The target was the RNA-binding protein KhpA from a Desulfobacteraceae bacterium.

Target sequence: MGSIPNLIRTIVEEIVDHPEQIQINEVKSSQVTVIELNIAKEDNGLLIGKKGKVITSLRNIVDAAIGKQGMAGRIYFQIIGL

Starting nanobody, numbered sequentially along the chain: EVQLQESGGGLVQAGGSLRLSCAASGSIASYDLAGWYRQAPGKQREVVAVITNDGITLYVDSVKGRFTISRDNAKNTVYLQMNSLKPEDTAVYYCNVLRAGPYGIDEWGKGTLVTVSS

Here is the predicted structure of the unmutated complex.
């Protein structure tokens, strides 16, 4: 698992009540990767946070890390099932 | 912010074809990624195909060579051509658009059912 998925897991583990249900999948082609995050449904509120502030911050941090690696436009972070 | 409406689902015999359409209520040109996802009964939603704004595609292995994603930004529509359909392709198919980066958002459609009979 690359550095971006490890970053996502590290952050999300500290936010949710059911870290054992965190699933992070990478789906890859030669040019594009989609990193998919799934969490326990009962943790959706914790991940979203008040007025969506937690999930917005997570997206911003992850996108900044993607950009630092020169992977903007090649790696996308998708949160499934919210 | 856009609303997405899928169409083209239905019942089809194995080996058949369907074309799904996803009409957006507004411009999708600012969304970096458009895609189709599916959810079979009792399964998690999974990616089927995505396409970037500049036309780069990604397919899950189980549909490669059978499915084709396209987007038409002028018509604000995303398509999924599904050929050589198999019973295991049976699922609700969801359209998605994603804008990455700061203030990024994603939008999901409500889904369209595809049933493939043997």
């Amino acid at each position: 698992m690359g550095s971006i998925p490890n970053l996502i897991r590290t952050i999300v583990e500290e936010i949710v009540d059911h870290p054992e249900q965190i699933q992070i999948n990478e789906v890859k082609s030669s040019q594009v990767t989609v990193i998919e995050l799934n969490i326990a449904k009962e943790d959706n509120g914790l991940l979203i946070g008040k007025k969506g502030k937690v999930i917005t911050s997570l997206r911003n941090i992850v996108d900044a890390a993607i950009g630092k690696q020169g992977m903007a436009g090649r790696i996308y972070f998708q949160i499934i099932g919210l | 912010e856009v609303q997405l409406q899928e169409s083209g689902g239905g019942l089809v015999q194995a080996g058949g074809s369907l074309r799904l359409s996803c009409a957006a209520s507004g411009s999708i040109a600012s969304y970096d990624l458009a895609g189709w996802y599916r959810q079979a009964p009792g399964k998690q939603r999974e990616v089927v195909a995505v396409i970037t704004n500049d036309g780069i595609t990604l397919y899950v292995d189980s549909v490669k060579g059978r499915f084709t994603i396209s987007r038409d930004n002028a018509k604000n529509t995303v398509y999924l051509q599904m050929n050589s359909l198999k019973p295991e392709d049976t699922a609700v198919y969801y359209c998605n658009v994603l804008r990455a980066g700061p203030y990024g958002i994603d939008e999901w459609g409500k889904g369209t059912l595809v049933t493939v009979s043997s």

All structures and binding effects described here were predicted by computation, and none was measured.

The first variant carried Ala100Val and Asp106Asn in the binder's CDR3. Ala100 had rested on target Tyr76, and Asp106 had formed a salt bridge with target Arg59. Against the target, this variant was predicted to perform better than the starting design, and both replacements were kept. Val100 stayed on Tyr76, while Asn106 lay against Arg59 and hydrogen-bonded to target Gln78 and the backbone of target Leu82. An amide can both donate and accept hydrogen bonds, which may have suited this site better than a charge, although Val100 could also have contributed.

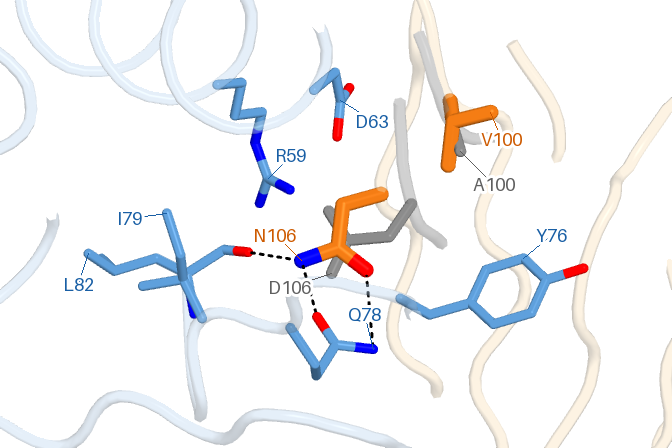
Asp106Asn and Ala100Val near target Arg59, Tyr76, Gln78 and Leu82, with old side chains in gray, new ones in orange and target residues in blue. Only one of the repeated predictions is pictured each time, with dashes for its possible hydrogen bonds; the text counts only contacts that most of the models share.

A variant with Asp32Ala in CDR1, Thr52Val in CDR2 and Leu98Phe in CDR3 was built from the best design so far. All three old residues had touched target Tyr76, Asp32 only faintly. It was predicted to be a much weaker binder and was discarded. Val52 added a contact with target Val32, but Phe98 lay on target Gln78 instead of Tyr76, and binder Val50 lost target Val34. The larger ring may have shifted the interface.

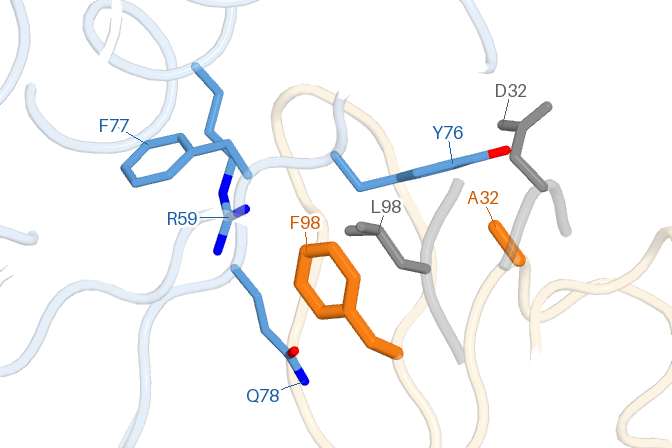
Leu98Phe and Asp32Ala with target Arg59, Tyr76, Phe77 and Gln78.

Thr52Leu, Gly101His and Asn106Asp were introduced together. Binder Thr52 had touched target Tyr76, the backbone of CDR3 Gly101 had hydrogen-bonded to target Asp63, and Asn106 had bonded to target Gln78 and Leu82. In this variant, the binder's modelled hold was much weaker. Leu52 added target Val32, but His101 found no stable partner and Asp106 had only its salt bridge to target Arg59. The lost hydrogen bonds probably outweighed these gains.

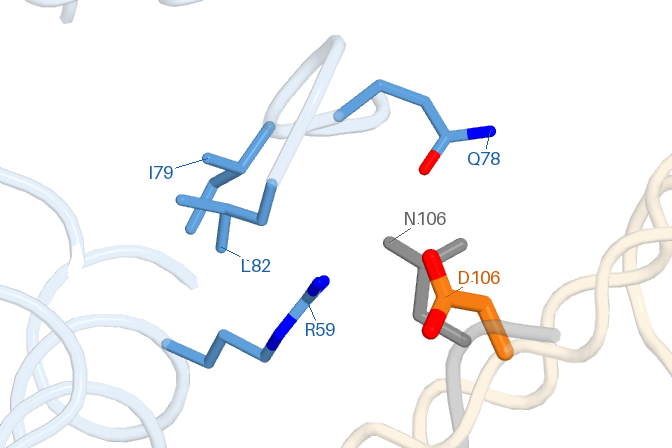
Asn106Asp with target Arg59, Gln78, Ile79 and Leu82.

Leu33Phe in CDR1 and Leu98Glu in CDR3 replaced two binder leucines that had lain against target Tyr76. With these replacements, the predicted hold loosened sharply. No reliable binding arrangement emerged, so contacts could not explain the result. Extra bulk or a charge beside the tyrosine ring might have been unfavorable.

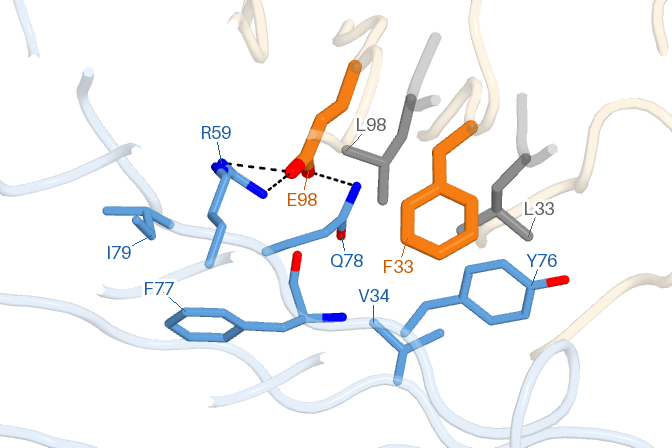
Leu98Glu and Leu33Phe with target Val34, Arg59, Tyr76 and Gln78.

The next variant combined Ser30Ile, Val100Ser and Asn106Glu. Binder Ser30 in CDR1 had no lasting contact, Val100 had touched target Tyr76, and Asn106 had engaged target Arg59, Gln78 and Leu82. It was computed to perform far worse than the best design so far. Ile30 remained out of contact, and Ser100 only grazed target Asp63 and Tyr76. Glu106 paired with Arg59 and bonded to Gln78 but lacked the backbone bond to Leu82. The salt bridge apparently did not compensate for what was lost.

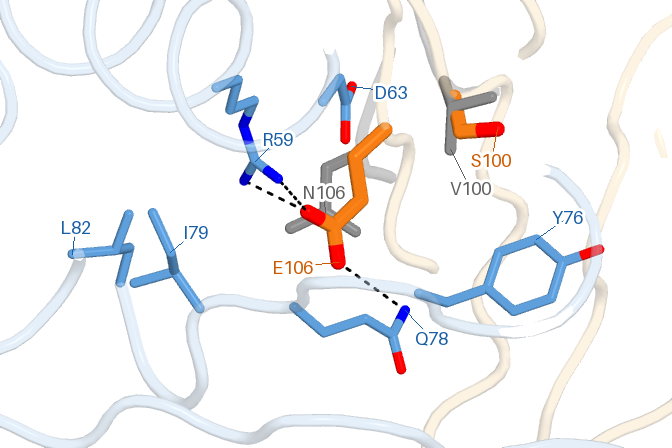
Asn106Glu and Val100Ser with target Arg59, Asp63, Tyr76 and Gln78.

A variant with Thr52Leu and Leu98Arg was built at two binder positions that had contacted target Tyr76. It was predicted to be the weaker binder. Leu52 again reached target Val32. Arg98 left Tyr76, formed a salt bridge with target Asp63 and bonded to the backbone of target Phe77, but it also approached target Arg59. Repulsion between the arginines and loss of the binder Gly101 bond to Asp63 may have offset the new interactions.

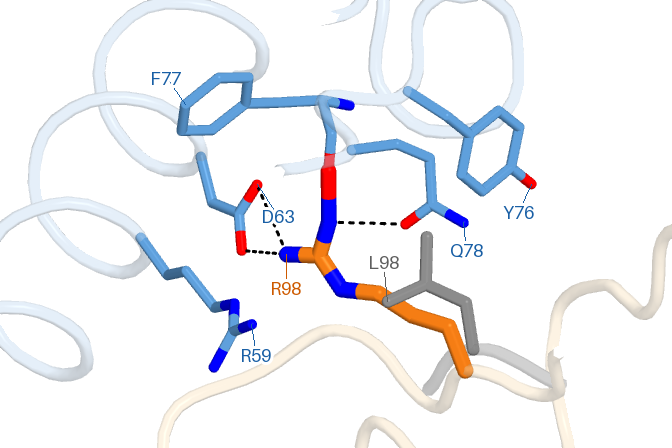
Leu98Arg with target Arg59, Asp63, Tyr76 and Phe77.

Ala34Leu in CDR1 and Ile105Ser in CDR3 changed two binder residues that had no persistent contact with the target. In this variant, the binder's predicted hold was stronger, and it became the best design so far. Neither new residue settled on the target, so contacts did not explain the gain. An effect on loop shape or internal packing was possible.

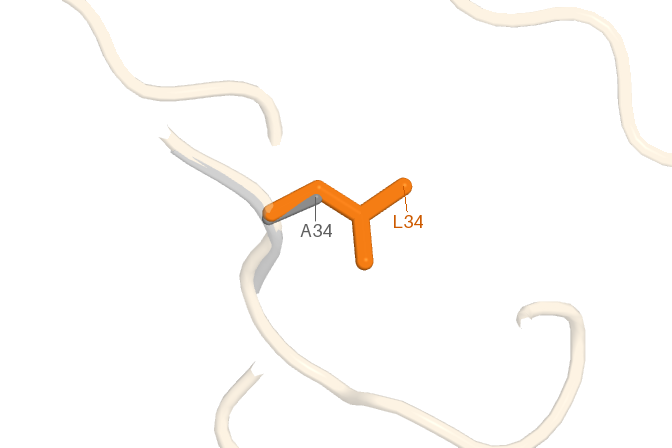
Ala34Leu, with no target residue close enough to be drawn.

Leu33Val and Asn106Gly shortened two binder side chains, which had respectively touched target Tyr76 and hydrogen-bonded to target Gln78. With this pair, the modelled hold loosened greatly. Val33 still met Tyr76, but binder Leu98 no longer did, and Gly106 only brushed target Arg59. Removing the amide and making CDR3 more flexible could both have been costly, and the valine may have shared responsibility.

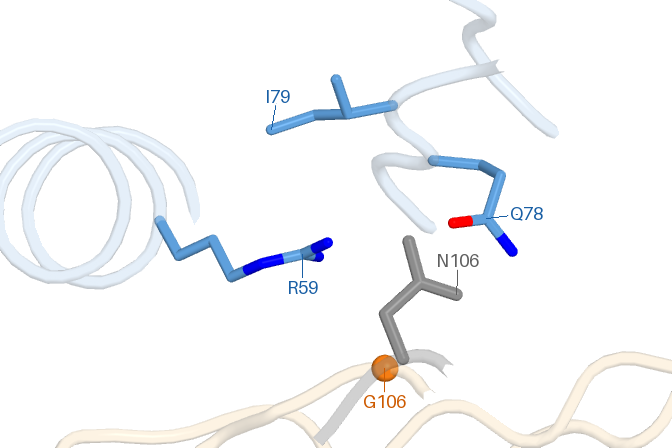
Asn106Gly with target Arg59, Gln78 and Ile79.

Thr52Ile, Gly101Phe and Asn106Tyr enlarged three binder residues that had contacted target Tyr76, Asp63 and Gln78, respectively. Against the target, the variant was predicted to perform far worse than the best design so far. Ile52 added target Val32 and Tyr106 leaned on target Ile55 and Arg59, while Phe101 made no lasting contact. The hydrogen bonds from positions 101 and 106 disappeared, as did the binder Leu98 contact with Tyr76, suggesting that added hydrophobic surface was a poor substitute.

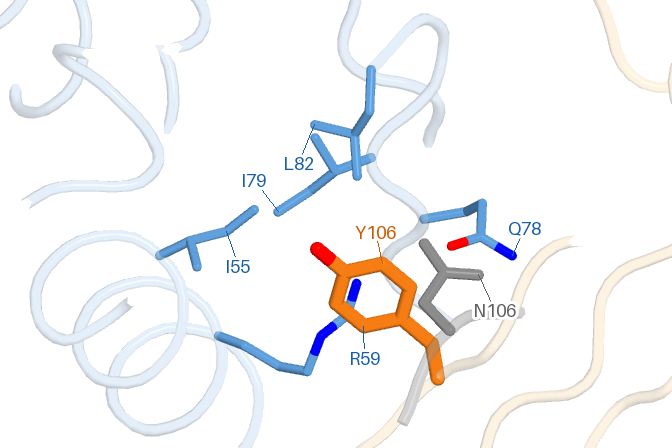
Asn106Tyr with target Ile55, Arg59 and Gln78.

A variant was then built with Ala29Ser and Ser30Ile in CDR1 and Gly104Ser in CDR3, none of whose old residues had steadily touched the target. It was predicted to be the stronger binder, and all three replacements were carried forward. Only Ser104 reached the target, grazing Arg59. Binder framework Trp108 gained contacts with target Gly81 and Leu82, while binder Gly101 lost its bond to target Asp63. A small repositioning of CDR3 may have helped, but no single replacement could be credited.

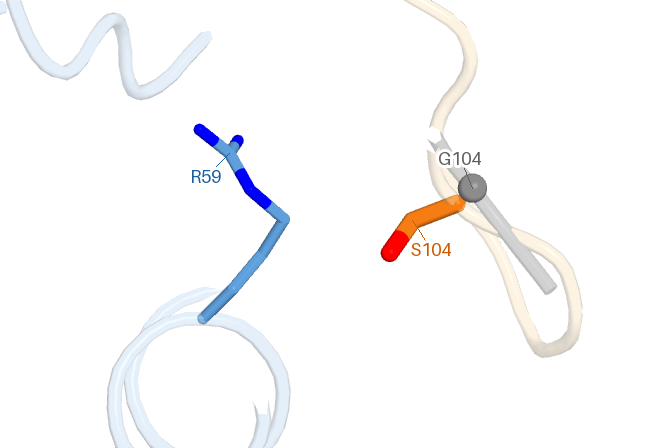
Gly104Ser with target Arg59.

Leu58Gly in CDR2 was paired with Asn106Thr. Binder Leu58 had covered target Val27, Lys28, Ser29 and Val32, and Asn106 by then bonded to target Gln78 and the backbone of target Ile79. In this variant, the binder's computed hold was much weaker. Gly58 scarcely reached Ser29, and Thr106 made only glancing contact with target Arg59 and Gln78. Either the lost hydrophobic packing or the lost hydrogen bonds could have accounted for the decline.

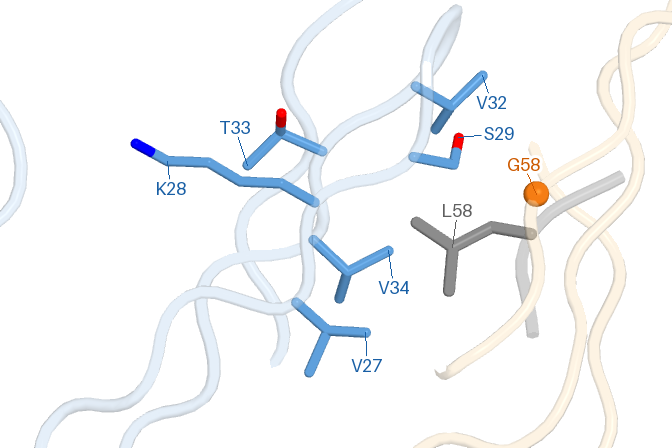
Leu58Gly with target Val27, Lys28, Ser29 and Val32.

Asp32Gln and Leu58Ile altered a faint contact with target Tyr76 and the broad contact around target Val27. With these replacements, the predicted hold was essentially unchanged, and neither was kept. Ile58 retained the leucine's partners, suggesting that a similar aliphatic side chain could serve there. Gln32 sat more fully on Tyr76, a gain perhaps balanced by binder framework Tyr37 losing its hydrogen bond to target Gln78.

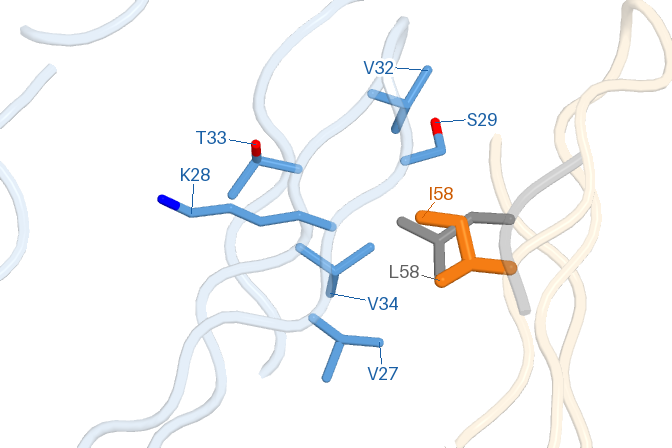
Leu58Ile with target Val27, Lys28, Ser29 and Val32.

Thr57Leu in CDR2 was combined with the reversion Ser104Gly. The old residues had lightly touched target Ser29 and Arg59, respectively. The variant was predicted to perform on par with the best design so far and was not adopted. Leu57 skimmed target Ser29 and Val32, and Gly104 had no stable contact. Both positions appeared peripheral, which cast doubt on Ser104 as the sole source of the earlier gain.

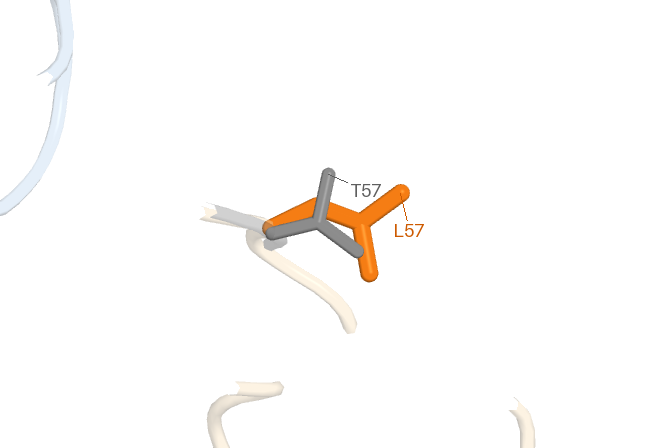
Thr57Leu, with no target residue near enough to be shown.

A variant with Leu33Met and Ile56Val was built next. Binder Leu33 had rested on target Tyr76, and Ile56 in CDR2 on target Gln31 and Val32. It was predicted to be neither stronger nor weaker, so the best design so far stood. Met33 kept Tyr76 and also reached target Val34, while Val56 kept both partners. These conservative replacements probably preserved the packing that mattered.

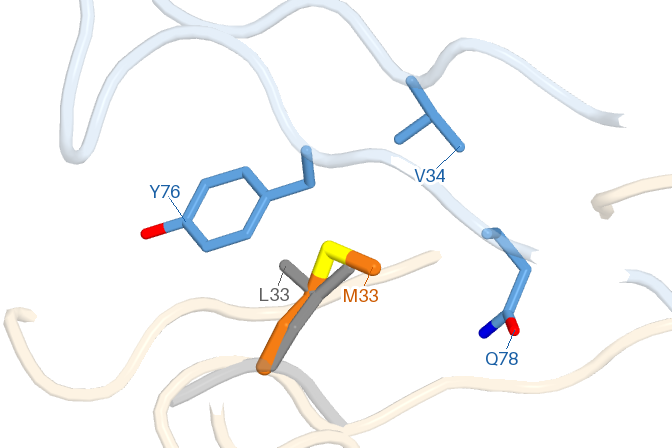
Leu33Met with target Val34, Tyr76 and Gln78.

Leu34Ala, Val100Ala and Asn106Asp restored three starting residues. Binder Leu34 had no regular contact, Val100 had grazed target Asp63 and Tyr76, and Asn106 had bonded to target Gln78 and Ile79. In this variant, the binder's predicted hold was far weaker. Ala34 stayed out of contact and Ala100 lay on Tyr76. Asp106 exchanged the hydrogen bonds for a salt bridge to target Arg59, and binder Trp108 lost target Gly81 and Leu82. This again suggested a preference for the amide, without isolating it.

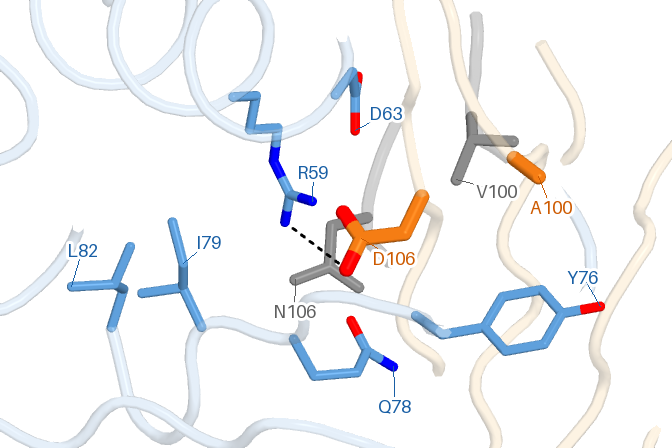
Asn106Asp and Val100Ala with target Arg59, Tyr76, Gln78 and Ile79.

Asn96Ala and Leu98Gln both fell in CDR3, where Asn96 had hydrogen-bonded to target Gln78 and Leu98 had touched target Tyr76. With this pair, the modelled hold loosened. Ala96 made no stable contact, and Gln98 left Tyr76 to bond with Gln78 and the backbone of target Phe77. Binder Tyr37 and Asn106 also lost their bonds to Gln78, so the variant seemed to disturb a network that the new glutamine could not replace.

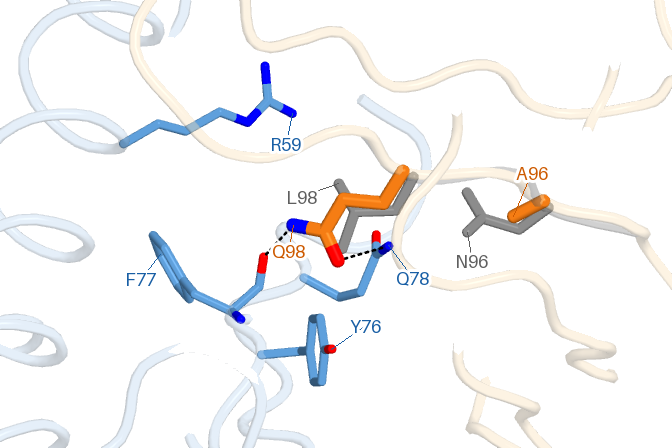
Leu98Gln and Asn96Ala with target Tyr76, Phe77 and Gln78.

Leu33Ile and Thr52Val changed two binder residues that had lain beside target Tyr76. Against the target, the variant was computed to perform far worse than the best design so far. Both new residues still touched Tyr76, but binder Leu98 lost it, as in the variant containing Val33. Branching near the backbone at position 33 may have disturbed this cluster, though loss of the Thr52 hydroxyl was another possible cause.

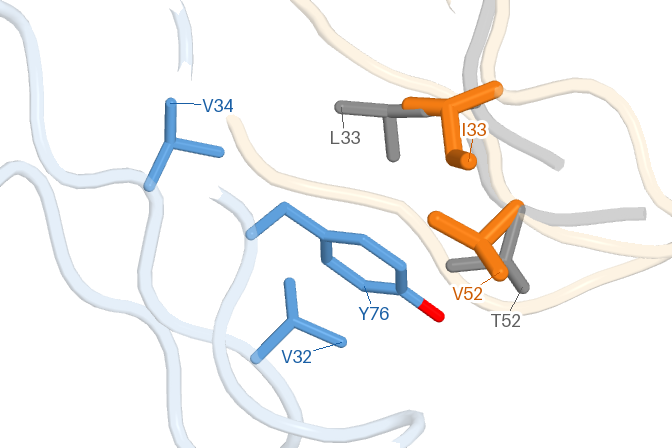
Leu33Ile and Thr52Val with target Val32, Val34 and Tyr76.

Another variant was built with Leu33Ile, Leu58Phe and Asn96Ser. The old residues had contacted, respectively, target Tyr76, the patch around target Val27, and target Gln78. It was predicted to be a much weaker binder. The complex could not be modelled with confidence, which left the new contacts and the cause unresolved.

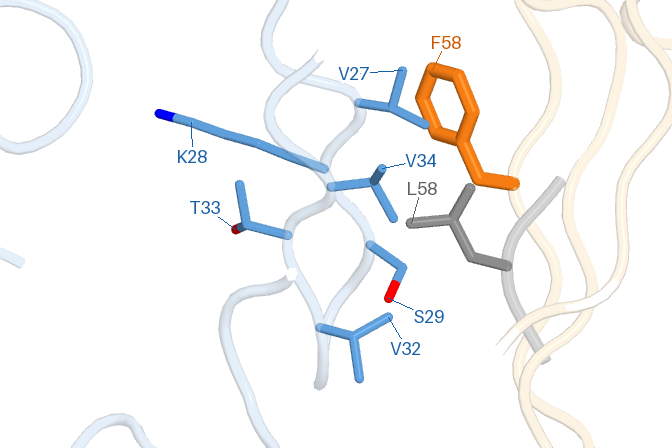
Leu58Phe with target Val27, Lys28, Ser29 and Val32.

Leu98Pro and Asn106Glu replaced the CDR3 leucine on target Tyr76 and the asparagine bonded to target Gln78 and Ile79. In this variant, the binder's predicted hold was much weaker. Pro98 only brushed Gln78, Glu106 paired with target Arg59 without either hydrogen bond, and binder Arg99 came close to that same positive charge. Proline may also have distorted the loop backbone.

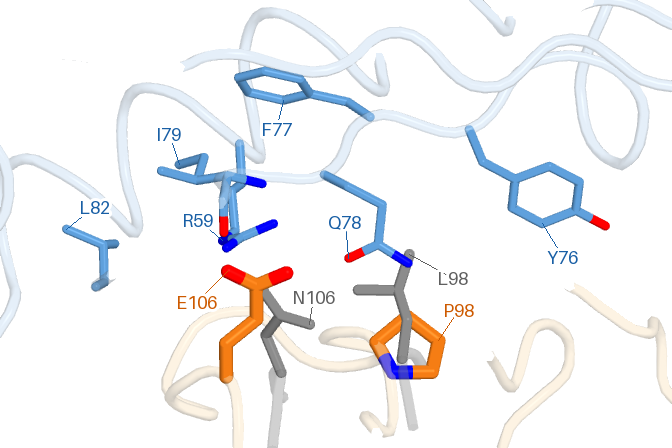
Asn106Glu and Leu98Pro with target Arg59, Tyr76, Gln78 and Ile79.

The best design overall carried Ala29Ser, Ser30Ile, Ala34Leu, Ala100Val, Gly104Ser, Ile105Ser and Asp106Asn. It was predicted to bind far better than the starting nanobody, and its interface was modelled with confidence.

Final sequence: EVQLQESGGGLVQAGGSLRLSCAASGSISIYDLLGWYRQAPGKQREVVAVITNDGITLYVDSVKGRFTISRDNAKNTVYLQMNSLKPEDTAVYYCNVLRVGPYSSNEWGKGTLVTVSS

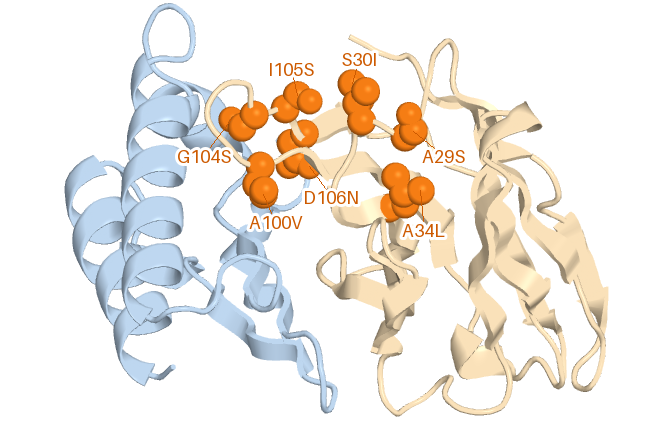
The final complex, with the target in pale blue, the binder in pale orange and side chains that differ from the start as orange spheres.

The predictions favored neutral hydrogen-bonding partners around target Gln78, supplied by binder Tyr37, Asn96 and Asn106. Asparagine at 106 also reached the target backbone. Every variant that replaced it with Asp, Glu, Gly, Thr or Tyr fared far worse, even when a salt bridge to target Arg59 formed. Nearby, binder Trp108 covered target Gln78 and Ile80 through Leu82, while framework Gln44, Arg45 and Val47 and CDR2 Val50 provided further contacts that were never varied.

Around target Tyr76, the predictions favored Leu or Met at binder position 33, Thr at 52 and Leu at 98. On the target stretch from Val27 to Val32, they favored aliphatic side chains, with Leu or Ile at binder position 58 and Ile or Val at 56. They disfavored variants with aromatic, charged, polar or proline residues at 98, Val, Ile or Phe at 33, Val, Leu or Ile at 52, Gly or Phe at 58, smaller residues at 96, or bulky rings at 101. Because every variant contained several replacements, these preferences were inferred from combinations, with the most repeated support for keeping Asn106 and Leu98.